Much of this site on an XRE family transcriptional regulator from Lactobacillaceae is exposed strand, which poses a double chemical problem. Its backbone needs hydrogen-bond partners, while its side chains mix greasy surfaces with charges of both signs.

The target sequence: MSDLGNKEIMSENIKYYMKSRGIDRNKLVADLNLKYTTVSDWINGKTYPRIDKIELLANYFNIEKIDLVERKLPNVIPVIKTVKIPLLGTIACGDSILAEENIDGYIDEPSTYLPSGKCFYLKAEGFSMKPTIPNGSKVLIRQQNDVEDGEIAAVLLMNNNEATLKRIKRSNGVTFLIPDNSDYSPIIINEDNPARILGKAIRIVIEL

The starting minibinder, 74 residues long: MNEKEVEELQKGLEKILEEIFKDAKLDPATLPVAFSPEKETIRLEILDSKVPEEYVEIFKKKAKEALKKIREKR

The predicted pose of the binder on its target:
């Protein structure tokens, strides 16, 4: 369901940005040459601004129109409900990477924002994806056979059954595994160095 | 963690984010934060983050201090 046209969401967003910028109703009215009653009706959730006024407000606050139109997600969330996501230690070649022998434990994942599909965690070890993936962080992988160029994938290097996290780049029919840390060299995937994409990295989690 | 402690930690973490992102000129929503009242753990989500590493480290330090202060009041 779209949040578009929701007077209460718009009102909440306008008030949020006014507060964050230290701008009261009178200053907004004066700066944008609007009527006080028009602004008051927006703030009270009585009316919804037309698209030209949404653009005016977005430009004024130096934000995107979508930032006014859609519901803002909370910045900090207390988590009550979780589900257990397997944390893989080793990945053996076999029918399923989620087989019990591959599971080192479980990570409690907030149920509020669960991704679709089968997921697993990997522990990032090393510095090849610095600063994007810090050493020791947990990386949530959505199991899938392929990723788009520029996305981070969990990749199984078939020659030594080593799982690695790298950014995928394809050029002239050749697949490259790109470390985000420039001190490390790309890995070229070919017939002599075959690889299987295990899934897409969708979250990087640091637990304090 | 009781309701008062949950509210205190949530407000404290929000304030830390606001201070950091005011300095960095970034939206606080670019670093999603969750915490478990039951386990008393704090969790940061980072993927293709535009937040410089130094601000993430500052948040980690201040967040640990905030949780420690709540525990010390017990």
């Amino acid at each position: 369901m779209s949040d578009l046209g929701n007077k209460e969401i718009m009102s909440e967003n306008i008030k949020y940005y006014m507060k964050s910028r230290g701008i009261d109703r009178n200053k907004l009215v004066a700066d944008l040459n609007l009527k006080y009653t028009t602004v008051s009706d927006w703030i009270n959730g009585k009316t919804y601004p037309r698209i030209d006024k949404i653009e005016l407000l977005a430009n004024y606050f130096n934000i995107e129109k979508i930032d006014l139109v859609e519901r803002k997600l909370p910045n900090v969330i207390p988590v009550i409900k979780t589900v257990k996501i397997p944390l893989l230690g080793t990945i053996a070649c076999g029918d399923s990477i989620l087989a019990e022998e591959n599971i080192d434990g479980y990570i409690d994942e907030p149920s509020t924002y669960l991704p679709s599909g089968k997921c697993f965690y990997l522990k990032a070890e090393g510095f090849s994806m610095k600063p994007t993936i810090p050493n020791g962080s947990k990386v949530l992988i959505r199991q899938q056979n392929d990723v788009e160029d520029g996305e981070i994938a969990a990749v199984l290097l078939m020659n030594n059954n080593e799982a690695t996290l790298k950014r995928i780049k394809r050029s002239n029919g050749v697949t490259f595994l790109i470390p985000d840390n420039s001190d490390y060299s790309p890995i070229i995937i070919n017939e002599d160095n075959p690889a299987r994409i295990l899934g897409k990295a969708i979250r990087i989690v640091i637990e304090l | 963690m009781n309701e008062k402690e949950v509210e205190e930690l949530q407000k404290g973490l929000e304030k830390i984010l606001e201070e950091i992102f005011k300095d960095a000129k970034l939206d606080p929503a670019t670093l999603p934060v969750a915490f478990s009242p039951e386990k008393e753990t704090i969790r940061l989500e980072i993927l293709d983050s535009k937040v410089p590493e130094e601000y993430v480290e500052i948040f980690k330090k201040k967040a640990k201090e905030a949780l420690k202060k709540i525990r010390e009041k017990r």

The binder's first strand pairs with target N75, I77 and V79, with its first helix resting alongside. Its second strand pairs with target I204, I206 and L208, and its second helix also reaches L208. Every structure and verdict here is computed, not measured. Each design makes several swaps in the incumbent, the best binder so far.

## Design 1: A29V, I46A, E53I

Predicted affinity with A29V, I46A and E53I: compromised. On the binder's second strand, I46 packs against target I204 and I206. Alanine keeps the backbone hydrogen bond to I204 but gives up that packing, a likely source of the loss. Loop residue V29 only grazes the target, and I53 on the second helix makes no lasting contact. The starting binder stays.

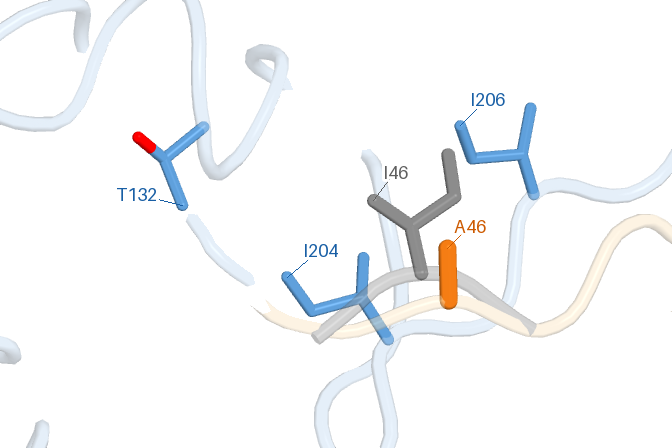
I46A beside target T132, I204 and I206, with the old side chain in gray, the new in orange and the target's residues in blue. In every panel, a dashed line is a polar contact in that particular model; some don't hold up in repeat predictions, and the text doesn't count them.

## Design 2: L31I, L44A

Introduced into the binder, L31I and L44A give a lower predicted affinity. First-strand position 31 brushes target N75 either way. On the second strand, A44 still hydrogen-bonds to the backbone of target I206 but no longer packs against it. Strand pairing probably needs hydrophobic side chains to back it up. Neither swap is kept.

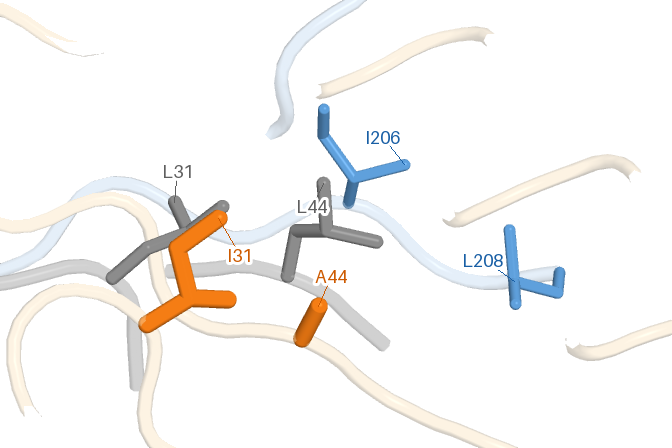
L44A and L31I, with target I206 and L208.

## Design 3: D27E, I42M, L47M

It would seem that D27E, I42M and L47M leave predicted affinity about where it was. On the second strand, M42 preserves both backbone pairing and packing with target L208. In the binder's loops, position 27 loses its salt bridge to target K72, and position 47 its packing on target R203. Those contacts may be dispensable, or offset by gains such as binder F59 meeting L208. The incumbent stands.

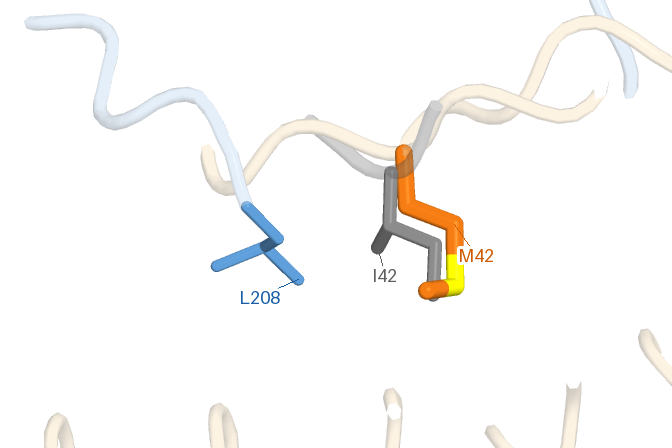
I42M beside target L208.

## Design 4: V33Q, R43F, E53D

Expected affinity with V33Q, R43F and E53D: severely compromised. The second strand's R43 forms a salt bridge with target E109, hydrogen-bonds to Y121 and lies against P110 and V205. Phenylalanine supplies the packing but neither polar contact. On the first strand, polar Q33 loses valine's packing on target V76 and its backbone bond to N75, while D53 stays peripheral. Both strands plausibly share the blame, and the swaps are dropped.

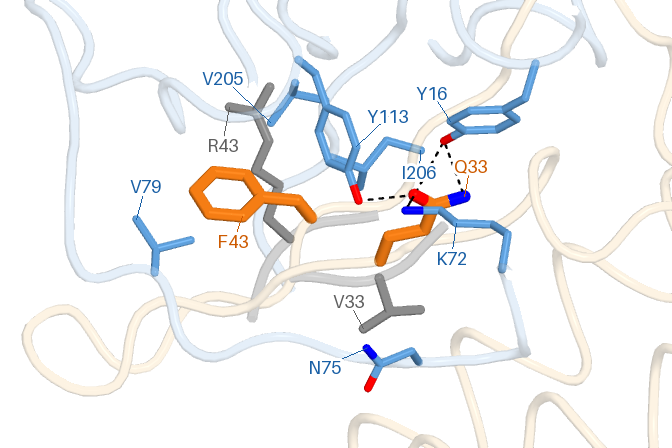
R43F and V33Q, with target residues including N75, V79 and V205.

## Design 5: R43K, L47I, E65K

Together, R43K, L47I and E65K reduce the modelled affinity. Binder I47 still rests on target R203, and position 65 on the second helix has no steady contact, so suspicion falls on K43. It keeps the positive charge yet loses target E109, Y121 and P110, suggesting that arginine's reach and broad, hydrogen-bonding tip matter here. The starting binder remains the incumbent.

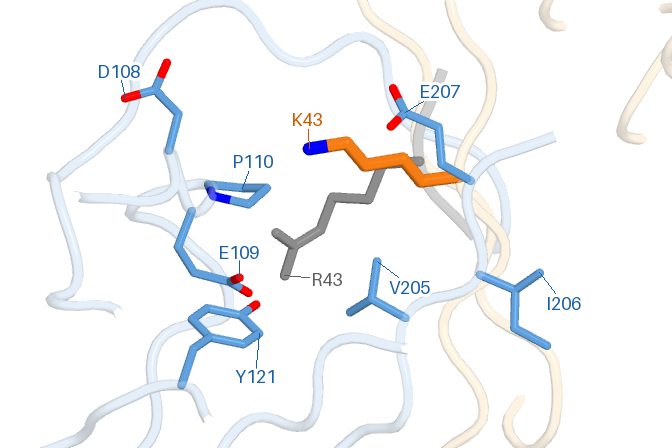
R43K among target residues including E109, P110, Y121, V205 and E207.

## Design 6: S49G, V56I

S49G and V56I appear to leave predicted affinity higher. On the second helix, the longer I56 just reaches target I206, and elsewhere binder E45 settles against target R203 and away from the like charge of E109. Loop position 49 has no steady contact before or after, though glycine may let the loop bend more easily. These small changes explain the gain only loosely. Both swaps carry forward.

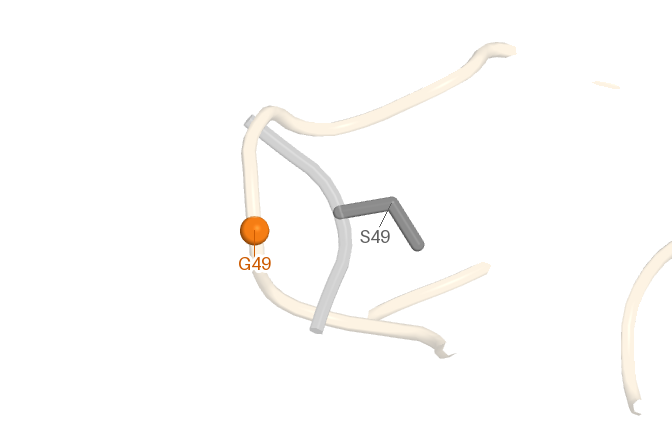
S49G, with no target residue near enough to draw.

## Design 7: P28N, K60Y

Predicted affinity with P28N and K60Y: sharply reduced. On the second helix, K60 lies against target L208, whereas tyrosine contacts P134 and I206 instead. In the binder's loop, N28 gains a hydrogen bond to target Y17 but lacks proline's rigidity. Uncovering L208 or loosening the loop could outweigh the new contacts. The incumbent holds.

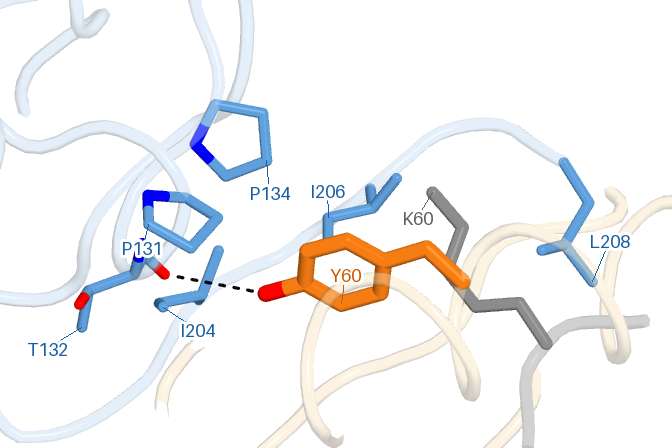
K60Y with target residues including P134, I206 and L208.

## Design 8: E18I, P28S, R43I

Once in the binder, E18I, P28S and R43I give a much weaker computed affinity. Binder I43 packs against target P110 and R203 but cannot bond to E109 or Y121, and the whole pose shifts. First-helix position 18 and loop position 28 lose only glancing contacts. As with phenylalanine, a purely hydrophobic residue at 43 seems a poor match for this partly acidic patch. Nothing is kept.

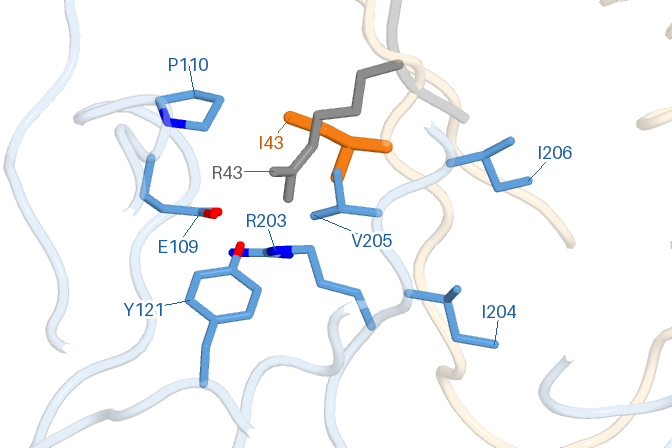
R43I with target residues including E109, P110, Y121 and R203.

## Design 9: A29E, F35Y, K60R

It would seem that A29E, F35Y and K60R leave predicted affinity far lower. The direct contacts hardly say why. First-strand Y35 retains its backbone bonds and its packing on target V76, I77 and P78; binder R60 still meets L208, and E29 skims target L73. Nearby, binder V6 and P37 lose their hold on target P78 and I80, perhaps because the added hydroxyl disturbs this nonpolar region. The swaps are discarded.

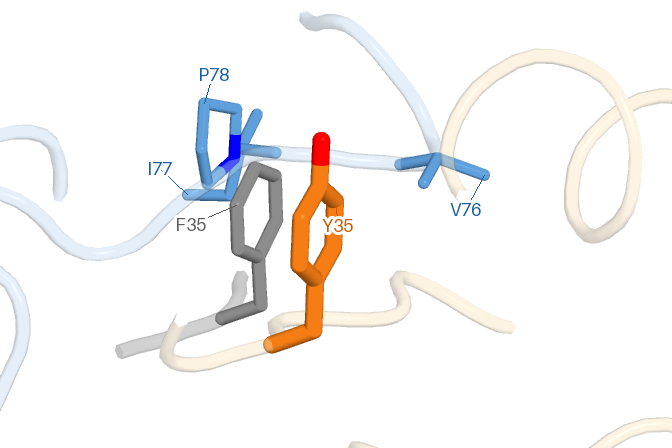
F35Y against target V76, I77 and P78.

## Design 10: P28S, E53M, K60I

Modelled affinity with P28S, E53M and K60I: essentially unaltered. Binder I60 covers target L208 and adds I206, so a positive charge seems unnecessary there. M53 picks up target P134, while S28 falls out of contact. That P28S is tolerated here strengthens the case against R43I in design 8, without proving it. The incumbent is unchanged.

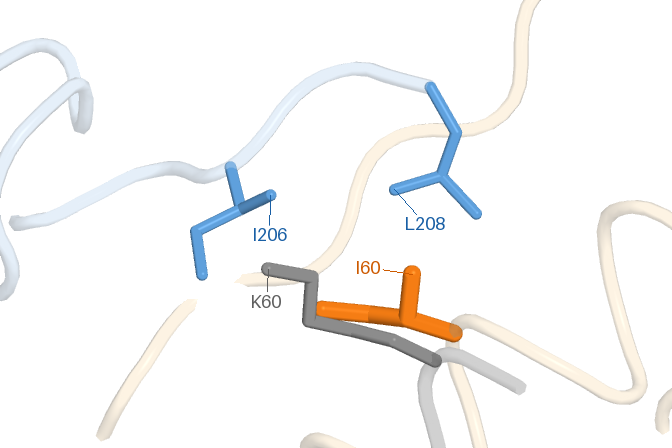
K60I beside target I206 and L208.

## Design 11: P28Q, V33F, P37G

Introducing P28Q, V33F and P37G greatly compromises the predicted affinity. Binder F33 keeps valine's backbone bonds and its contact with target V76, and Q28 makes only faint contacts. After the first strand, G37 loses proline's packing on target I80, while binder L44 and K64 slip off L208. More flexible loops or the bulk of F33 could be responsible. None of the three survives.

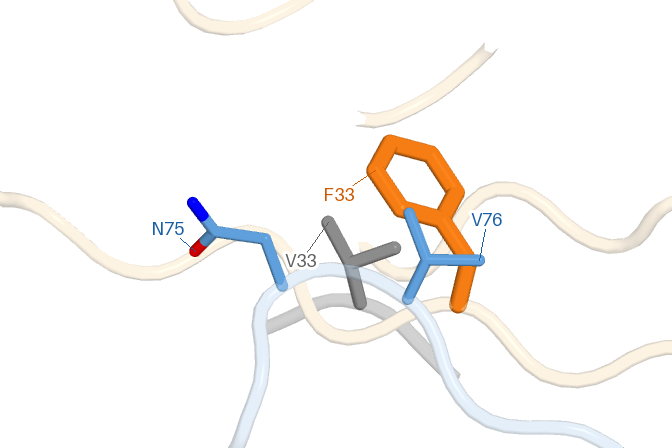
V33F beside target N75 and V76.

## Design 12: K22L, A29V, K39E

K22L, A29V and K39E appear to leave expected affinity much lower. The binder's loop residue K39 forms a salt bridge with target D108, and glutamate turns that attraction into repulsion. This is the likeliest cause, even though lysine had a like-charged neighbour of its own in target K84. First-helix L22 and loop V29 merely brush the target. The incumbent stays.

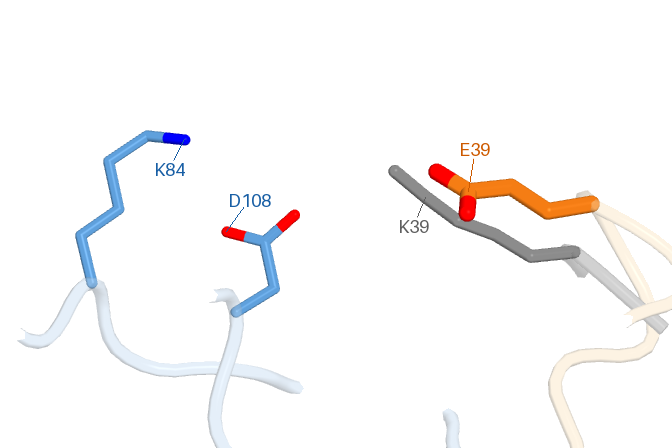
K39E with target K84 and D108.

## Design 13: K15E, K50V, K64R

Predicted affinity with K15E, K50V and K64R: improved. In the loop after the second strand, K50 has no stable contact, but valine nestles against target P131 and T132. A compact hydrophobic group suits a proline ring and a threonine methyl, making this the most plausible contributor. On the helices, E15 stays off the target and R64 has a lighter touch on L208 than lysine. Binder R43 loses its bond to target Y121, which therefore looks optional. All three swaps join the incumbent.

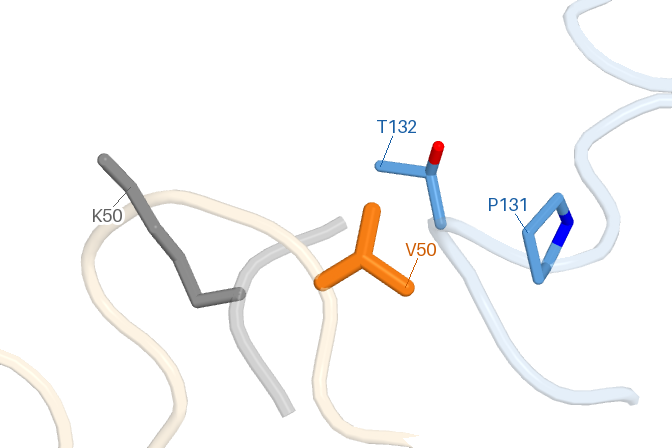
K50V beside target P131 and T132, with the old binder laid onto the new pose.

## Design 14: V33E, F35Y

Placed in the binder, V33E and F35Y give a far poorer predicted affinity. The complex cannot be modelled reliably, so the new contacts are unknown. In the incumbent, both first-strand positions pack against target V76, where burying a charge or a hydroxyl would probably be costly. Both swaps are dropped.

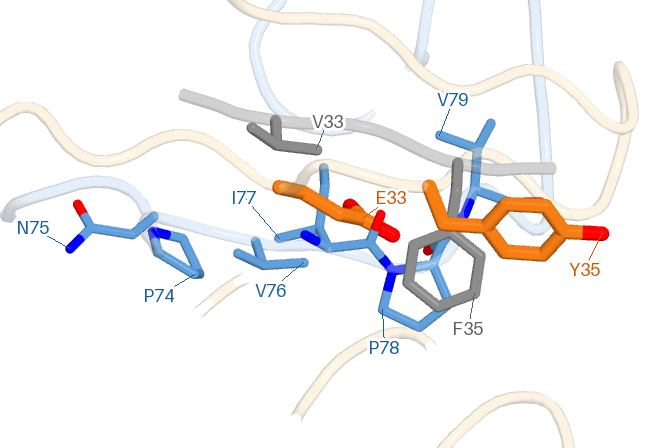
F35Y and V33E laid onto the earlier design's pose, along target P74 to V79.

## Design 15: R43A, L44I, E45S

It would seem that R43A, L44I and E45S leave computed affinity far lower. The second strand loses its salt bridges from R43 to target E109 and from E45 to target R203, along with arginine's packing. I44 keeps its backbone bond and reaches target L208, but binder V50 and I56 lose their contacts. Removing the complementary charges probably does much of the damage. The incumbent is retained.

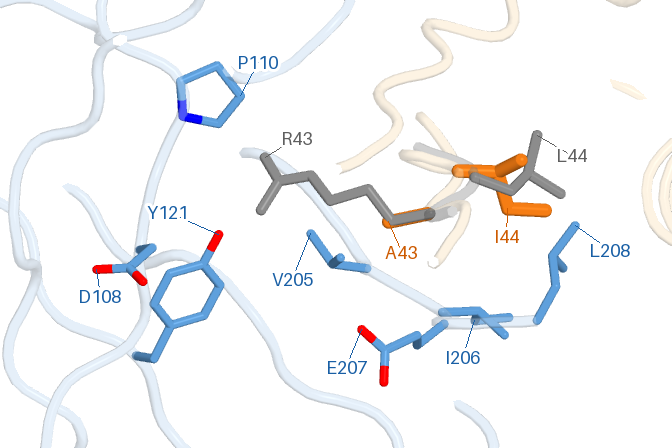
R43A and L44I, with target residues including P110, V205, I206 and L208.

## Design 16: F21I, P32M, K73N

Predicted affinity with F21I, P32M and K73N: improved. On the first strand, P32 only skims target N75, whereas methionine reaches Y16, I77 and Y113. Its flexible, nonpolar chain suits these aromatic and aliphatic surfaces and probably drives the gain, since the binder's helical I21 and N73 make no steady contact. Binder D48 also gains a salt bridge to target K19. All three swaps are kept.

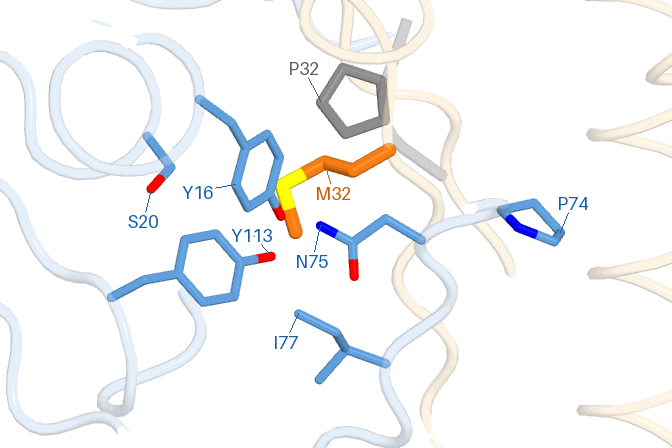
P32M among target residues including Y16, N75, I77 and Y113.

## What this target wants

Design 16 is the best overall, with a confidently modelled interface and a predicted affinity far above the starting binder's. It carries K15E, F21I, P32M, S49G, K50V, V56I, K64R and K73N.

Its sequence: MNEKEVEELQKGLEEILEEIIKDAKLDPATLMVAFSPEKETIRLEILDGVVPEEYIEIFKKKAREALKKIRENR

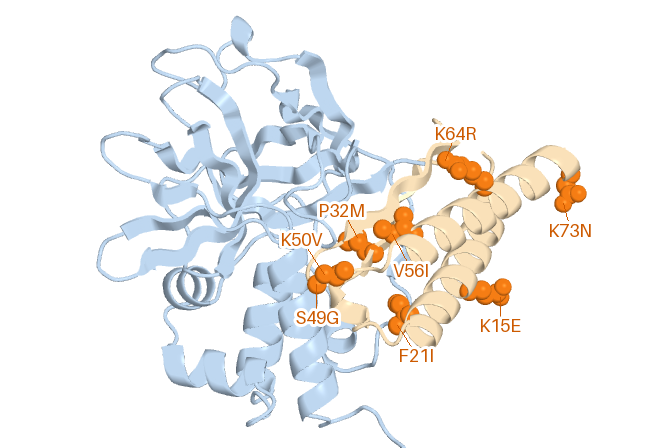
The final complex, with the target in pale blue, the binder in pale orange and side chains that differ from the start as orange spheres.

No swap is tested alone, so individual roles remain inferences. The predictions favor two binder strands that pair with the target's backbone and cover it with hydrophobic side chains. On the first, that means V33 and F35 over target V76 to P78. On the second, it means sizeable nonpolar residues at 42, 44 and 46 along target I204 to L208, although I46 shows only its backbone bond in the final model. Around this core, they favor further nonpolar contact: binder M32 against target Y16, I77 and Y113, V50 against P131 and T132, I56 against I206, and lysine or isoleucine at 60 against L208.

They also favor matched charges, with binder K39 facing target D108, E45 facing R203 and, best supported, R43 facing E109. They disfavor designs that replace that arginine, even with lysine, reverse the charge at 39, trim 44 or 46 to alanine, put a polar or bulky residue at 33, or add a hydroxyl to F35.